Side-chain swaps in a minibinder against an F-box protein

The target is an F-box protein from fabids, possibly a single domain of it.

Target sequence: MNCMMFIFFRPRSRWSCQITDAGLIRISYAKCIGNLTSISLWGLTGITDEGVVQLISRTRSLRHLNVGGTFITDESLFAIAKSCPKMETIVLWSCRHVTKNGLIALVGQCLKLKSMNVWGTRVPVECLNNLLIMSPTLQIKI

Starting binder sequence: DIEEEEVDEAPQPGVDGALQLEEIEEGIARMRVYYTSNGKTIRASKDFPAKDLDALAEIFDELYEKAKKKAKEQ

Predicted structure:
Amino acid sequence: MNCMMFIFFRPRSRWSCQITDAGLIRISYAKCIGNLTSISLWGLTGITDEGVVQLISRTRSLRHLNVGGTFITDESLFAIAKSCPKMETIVLWSCRHVTKNGLIALVGQCLKLKSMNVWGTRVPVECLNNLLIMSPTLQIKI
Amino acid sequence: DIEEEEVDEAPQPGVDGALQLEEIEEGIARMRVYYTSNGKTIRASKDFPAKDLDALAEIFDELYEKAKKKAKEQ
């Protein structure tokens, strides 16, 4: 980490993160998990698609999700688009394996989406313009 | 130990229940659960060894129920 301000906006884990997909799978079976409308997994670098897909399948009332700094792909975005129709905000900060296809699925199916943070993804600007045509009121944070 | 606290705002507007799960330092996890009822938001929080993955569901359910109970008190 080369900048103090960057430390504030980047996951601080510099070690093997011990909370992994197995942890998410376990918490997805909690008795009250389905009552959640907001979840933050910020900076959990041990998280990939398997854990997220399992968790969001049991949290269908989600309106806010932060998966910044995790190693998800479009697979997670397709599942979120399918499972979480009430989604209002999603943070994909530094999710380098997300592509335009995942973002198109989110914007096209999460019709209540108001805000999407895509800082640090590799999605081209032309795609972001197309997303705004699909949803003119969407705030895309870059 | 579990820390319970009334807070001014939920992490996001309009949430009834929120989960924040993070690894705050090497080997130490923090779980925070927020519950809002009648404009009152309670945050219940616990720090625990990050290796204790088997306890995650029980910790969540305990934090959620404690926050909910405290949010509904007079």

All structures and binding effects described here are computed, not measured.

Round 1 applies p.Glu25Asp to the starting design, and the variant is predicted to be a far weaker binder. The binder's Glu25, in strand 2, only grazes target Trp15. The shorter aspartate has no lasting contact, and the binder adopts a different pose. So faint a contact does not explain so large a loss. The starting design remains the running best.

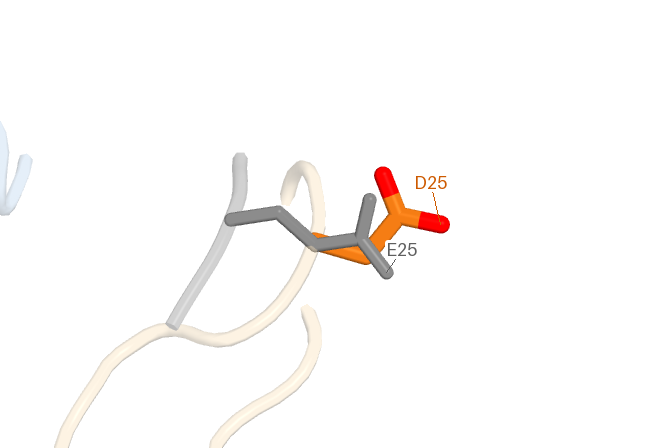
Close-up of p.Glu25Asp with the old binder laid onto the new pose, the old side chain gray and the new one orange; target residues, blue in close-ups, are too distant to be drawn here. These views use one predicted model apiece and draw its polar contacts as dashes; some don't hold up in repeat predictions, and the text doesn't count them.

Round 2 tries p.Asp16Glu, under which interaction with the target is expected to be favoured. This binder loop position hydrogen-bonds through its backbone to target Thr37 before and after. Glutamate keeps the charge and adds reach, but no new contact accounts for the gain. The swap is carried forward.

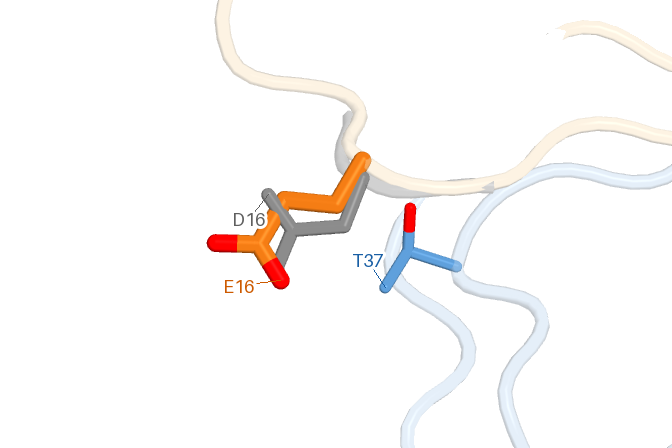
The p.Asp16Glu swap beside target Thr37.

Round 3 brings p.Leu21Met, and the short version is likely much worse binding. In strand 2, binder Leu21 rests against target Ile19 and Leu44 and pairs its backbone with target Ser40. Methionine keeps only Ile19. The pose shifts, and although binder Leu19 reaches target Ile27, contacts with target Thr37, Ser38 and His64 are lost. Branched leucine may hold the strand in place better than flexible methionine does. The swap is dropped.

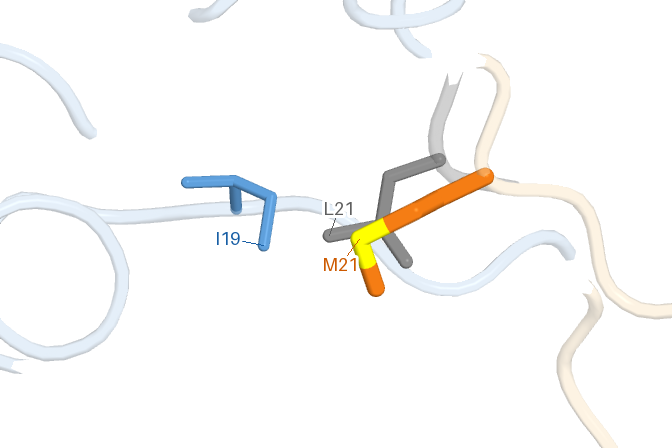
The p.Leu21Met swap with target Ile19, the old binder laid onto the new pose.

In round 4, with p.Glu26Ile, the modelled interface binds worse. Either side chain at this binder loop position lies against target Trp15, while elsewhere binder Tyr64 loses its hydrogen bond to target Asn35. The cause is unclear, but a hydrophobic residue beside a tryptophan is evidently no automatic gain. The binder keeps Glu26.

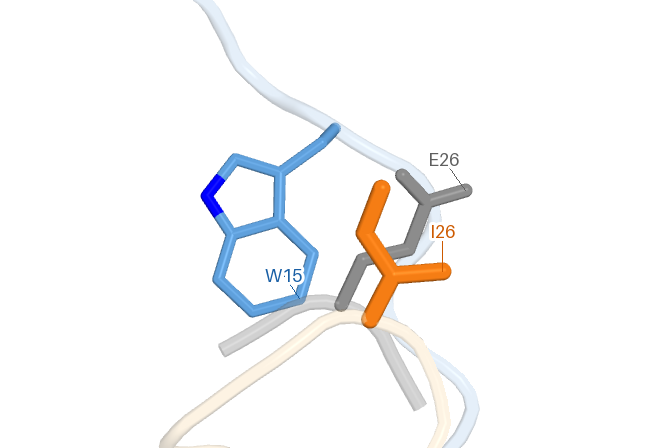
The p.Glu26Ile swap beside target Trp15.

Round 5 enters p.Ala18Asn, a variant predicted to bind far less tightly than the running best. Binder Ala18, in strand 2, sits against target Ser38. Asparagine retains that contact and adds hydrogen bonds to target Thr37 and the Ser38 backbone. However, the pose shifts, the preceding loop rearranges its contacts, and binder Gly17 loses its backbone pairing with target Thr37. The new bonds seem to come at the expense of the strand's alignment, and alanine stays.

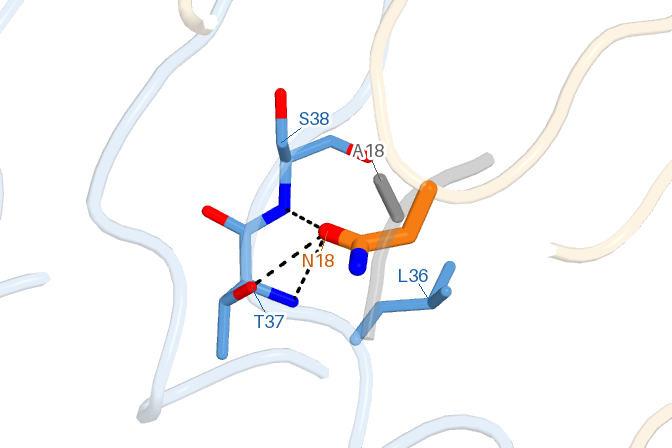
The p.Ala18Asn swap with target Leu36, Thr37 and Ser38.

Round 6 makes p.Gly17Ala, which as a variant of the running best is computed to be a stronger binder. This strand 2 position keeps its backbone hydrogen bonds with target Thr37 and Ser38 and now also touches target Leu36. Binder Val15 gains contact with target His64. Alanine plausibly adds a little hydrophobic packing while restraining a backbone that glycine leaves flexible. It joins p.Asp16Glu in the running best.

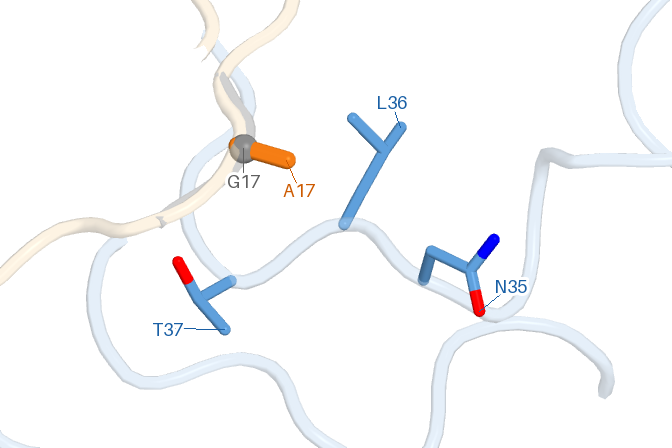
The p.Gly17Ala swap with target Asn35, Leu36 and Thr37.

Under p.Leu53Asn, in round 7, the interaction is predicted to be largely unaffected. Binder Leu53, in helix 1, leans on target Gly23. Asparagine does too, and adds hydrogen bonds to the backbone of target Gln18, Thr20 and Gly23. Elsewhere, contacts form with target Ile19 and Leu41, but binder Asp61 loses its bond to target Cys32. The new polar bonds may only repay the cost of shedding water. The swap is not kept.

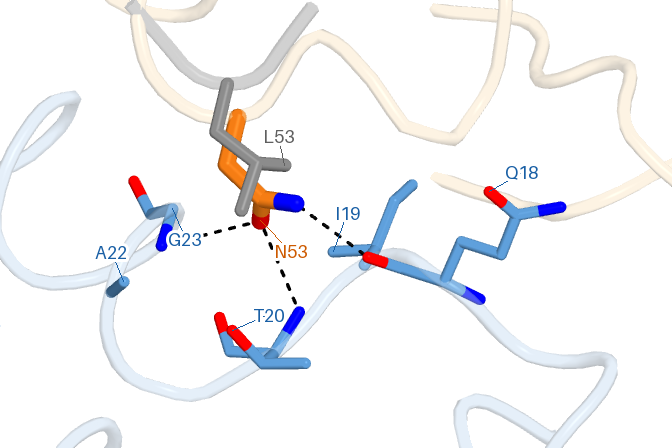
The p.Leu53Asn swap with target Gln18, Ile19, Thr20, Ala22 and Gly23.

Round 8 is p.Lys66Arg: in short, likely no change in binding. Neither lysine nor arginine at this helix 1 position holds a contact with the target, so trading one positive side chain for another presumably has little to act on. The running best stands.

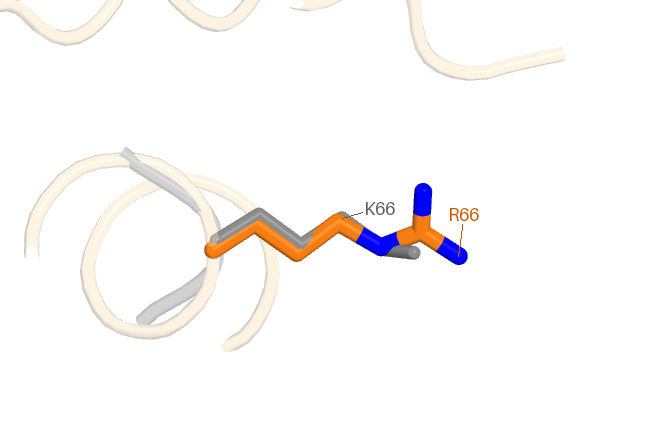
The p.Lys66Arg swap, with no target residue near enough to draw.

For p.Gln20Glu, in round 9, the modelled interface binds much as before. Binder Gln20, in strand 2, lies against target Ser40, whereas glutamate only brushes it. Loosening this contact and adding a negative charge appear to cost little, which suggests that the amide contributes little. Glutamine is retained.

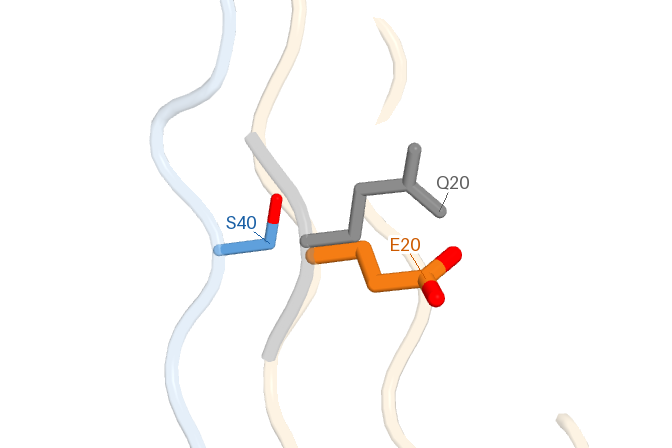
The p.Gln20Glu swap beside target Ser40.

Round 10 enters p.Glu26Lys, expected to bind about as tightly as the running best. In the current design, the binder's loop residue Glu26 has no persistent target contact, and lysine finds none either. Tolerance of a charge reversal argues against an important electrostatic role here. The swap is set aside.

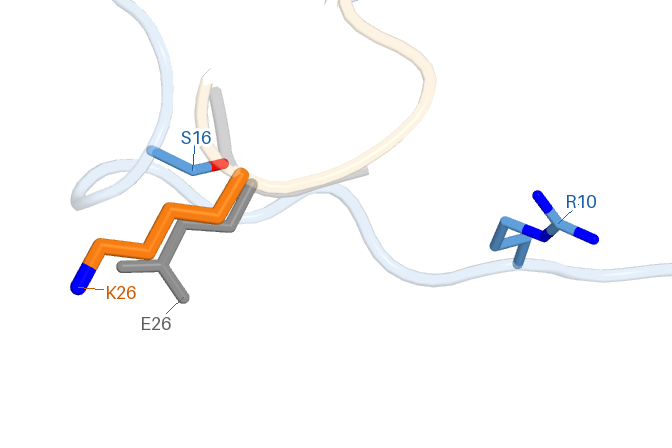
The p.Glu26Lys swap with target Arg10 and Ser16.

Round 11 makes p.Leu53Glu, predicted to be about as effective a binder as the running best. Glutamate preserves leucine's contact with target Gly23 and hydrogen-bonds to target Thr20 and the Gly23 backbone. Binder Leu19 and Glu23 gain contacts, while binder Val15, Ala29 and Asp61 lose some. As with asparagine, this helix position seems to accept a polar group without profiting from it, and leucine stays.

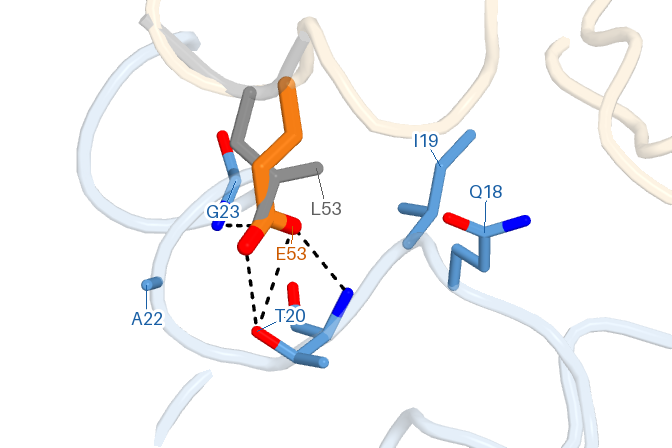
The p.Leu53Glu swap with target Gln18, Ile19, Thr20, Ala22 and Gly23.

Under p.Pro13Glu, in round 12, the computed interaction is essentially unaffected. The binder's loop residue Pro13 only skims target Arg63 and His64, and glutamate does the same. An acid near an arginine can form a salt bridge, but none appears here. The running best is unchanged.

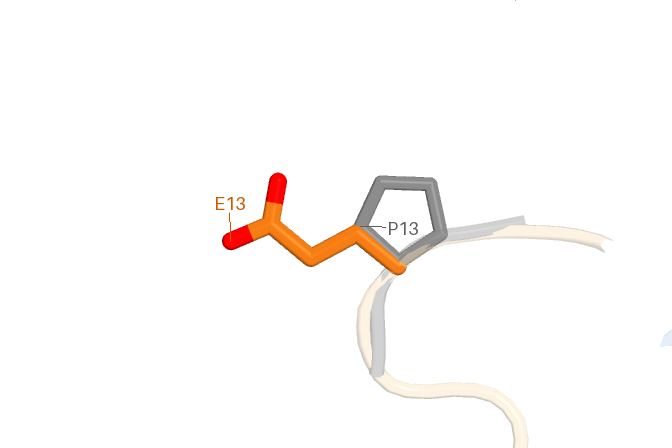
The p.Pro13Glu swap, with no target residue close enough to show.

Round 13 tries p.Pro13Ala, and the short version is likely no change in binding. Like proline, alanine makes only glancing contact with target Arg63 and His64. Together with the glutamate result, this suggests that the loop does not depend on proline's rigid ring. The swap is not carried forward.

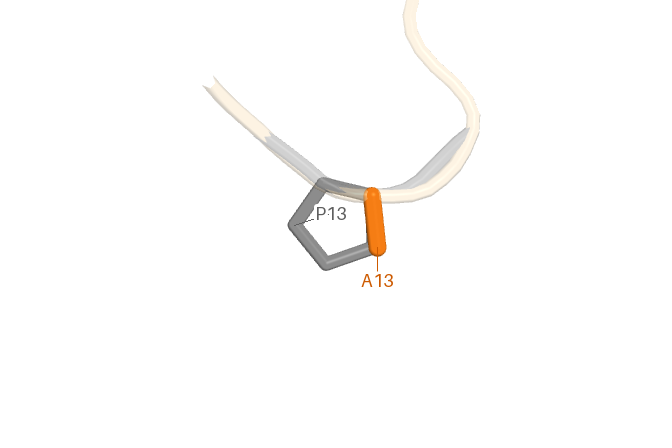
The p.Pro13Ala swap, with no target residue within drawing distance.

For p.Glu23Leu, in round 14, the interface is predicted to bind about the same. Binder Glu23, in strand 2, touches target Cys17 and hydrogen-bonds to the backbone of target Gln18. Leucine's side chain cannot make that bond and merely grazes target Gln18 and Leu44, while binder Leu53 leaves target Gly23. These contacts appear dispensable, though the running best keeps glutamate.

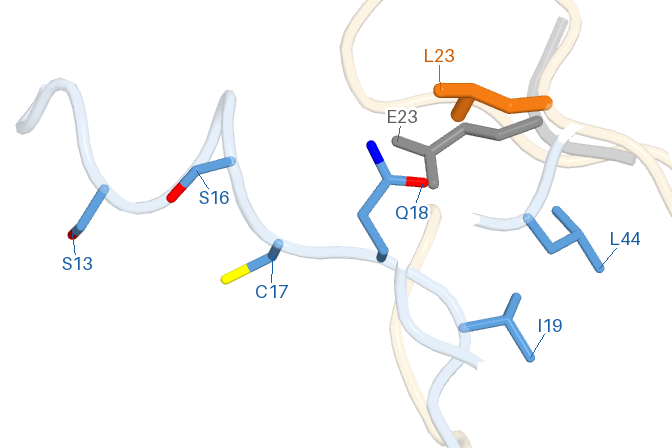
The p.Glu23Leu swap with target residues including Cys17, Gln18, Ile19 and Leu44.

Round 15 enters p.Leu19Pro, computed to bind far less tightly than the running best. Binder Leu19, in strand 2, nestles against target Leu36 and pairs its backbone with target Ser38 and Ser40. With proline these contacts vanish, and the residue meets target Phe8 in a different pose. Proline lacks an amide hydrogen and fits poorly within a strand, so it probably breaks the pairing. The swap is discarded.

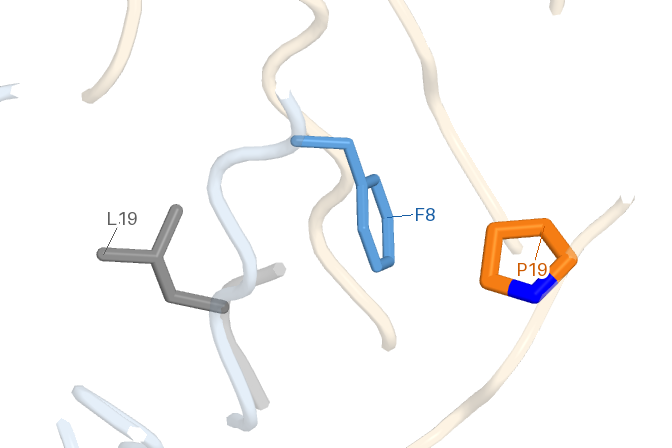
The p.Leu19Pro swap with target Phe8, the old binder laid onto the new pose.

Round 16 makes p.Phe60Thr, modelled as a roughly equal binder to the running best. From helix 1, binder Phe60 spreads across target Ile27, Ala30, Cys32, Ile33 and Leu36. The smaller threonine reaches only Ala30, and binder Glu16 and Leu53 also lose their target contacts. Uncovering a hydrophobic patch is usually costly, so the contacts do not explain this result. Phenylalanine remains.

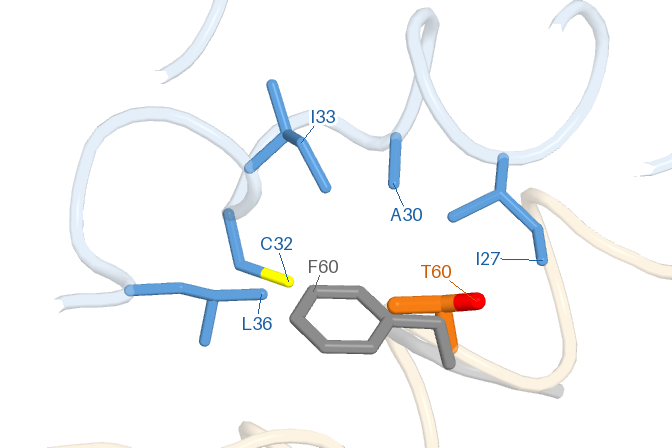
The p.Phe60Thr swap with target Ile27, Ala30, Cys32, Ile33 and Leu36.

Under p.Tyr64Phe, in round 17, the interaction is expected to be little affected. The ring at this helix 1 position still lies against target Cys32 and Asn35, but removing the hydroxyl removes the hydrogen bond to Asn35. That bond seems to add little on its own, so it is also a doubtful explanation for round 4. The binder keeps tyrosine.

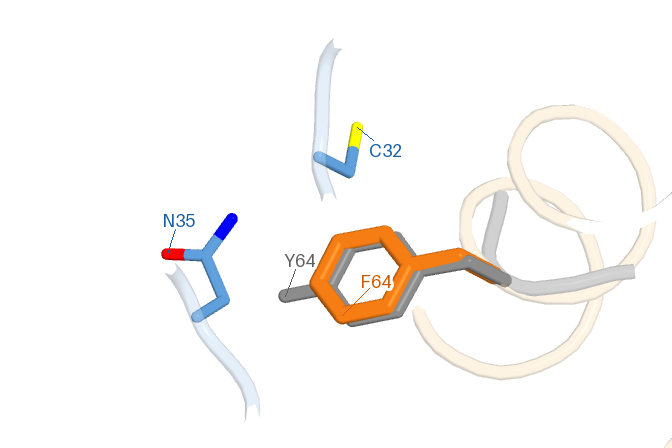
The p.Tyr64Phe swap with target Cys32 and Asn35.

Round 18 is p.Leu21Ala: in short, likely much worse binding. Alanine gives up leucine's contacts with target Ile19 and Leu44 and its backbone pairing with target Ser40, leaving a faint touch on target Trp15. The pose shifts, and binder Gln12, Glu23 and Ala29 lose contacts while binder Glu65 meets target Cys32. Read alongside methionine, this suggests that the site needs both bulk and a suitable shape. Leucine stays.

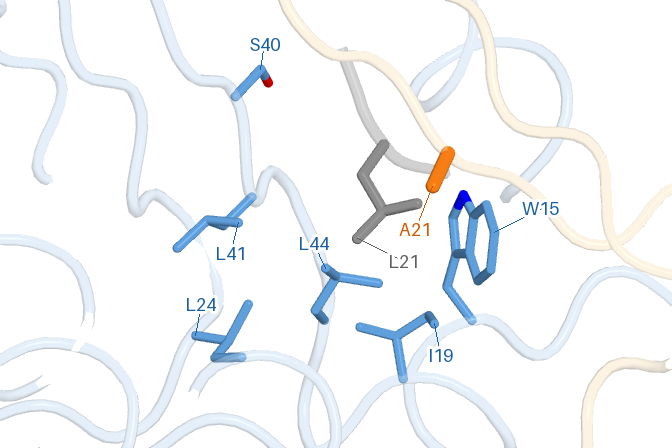
The p.Leu21Ala swap with target Trp15, Ile19, Leu24, Ser40, Leu41 and Leu44.

For p.Gln20Tyr, in round 19, the modelled interface binds about as well as before. Tyrosine rests on target Ser40 just as glutamine does, and its ring finds no additional partner. With an amide, an acid and an aromatic ring faring alike, this strand position appears permissive. The swap is not adopted.

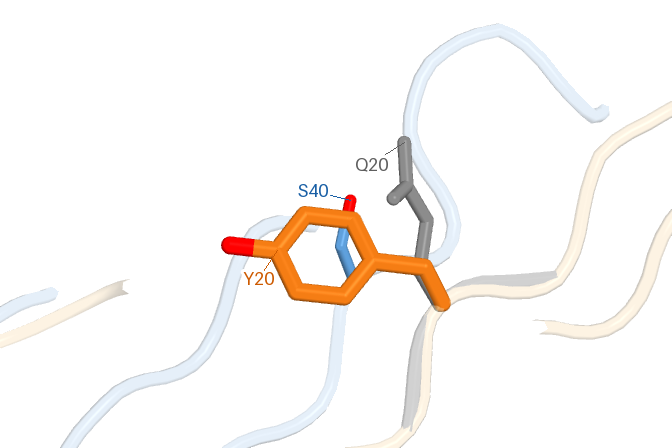
The p.Gln20Tyr swap beside target Ser40.

The overall best design is p.Asp16Glu + p.Gly17Ala. It is predicted to bind far better than the starting design, and its interface is modelled with confidence.

Final binder sequence: DIEEEEVDEAPQPGVEAALQLEEIEEGIARMRVYYTSNGKTIRASKDFPAKDLDALAEIFDELYEKAKKKAKEQ

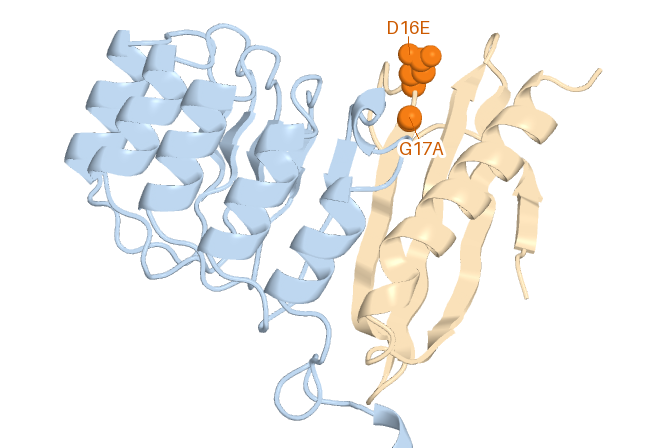
The whole final complex, with the target pale blue, the binder pale orange and the side chains of p.Asp16Glu + p.Gly17Ala as orange spheres.

The predictions favour a binder whose strand 2 pairs its backbone with target Thr37, Ser38 and Ser40 through binder positions 17, 19 and 21. Along this stretch they prefer alanine to glycine at 17, beside target Leu36, and a small alanine to asparagine at 18. They also favour a strand-compatible residue such as leucine at 19, and leucine at 21 to fit against target Ile19 and Leu44. Just before the strand, glutamate does better than aspartate at binder position 16, for reasons the contacts leave open.

Helix 1 supplies another part of the modelled interface, with binder Phe60 on the hydrophobic patch around target Ile27 and Ile33, binder Asp54 in a salt bridge with target Arg26, and binder Asp61 bonded to the backbone of target Lys31 and Cys32. Those aspartates are untested. The single swaps tried at binder positions 13, 20, 23, 53, 60, 64 and 66 leave predicted binding about level, even where they add hydrogen bonds.

The binder changes to avoid are asparagine at 18, proline at 19, methionine or alanine at 21 and aspartate at 25, all of which move the pose and sharply weaken predicted binding. Isoleucine at 26 carries a smaller penalty. Above all, the predictions favour keeping the paired strand seated, with side chains that fit without displacing it.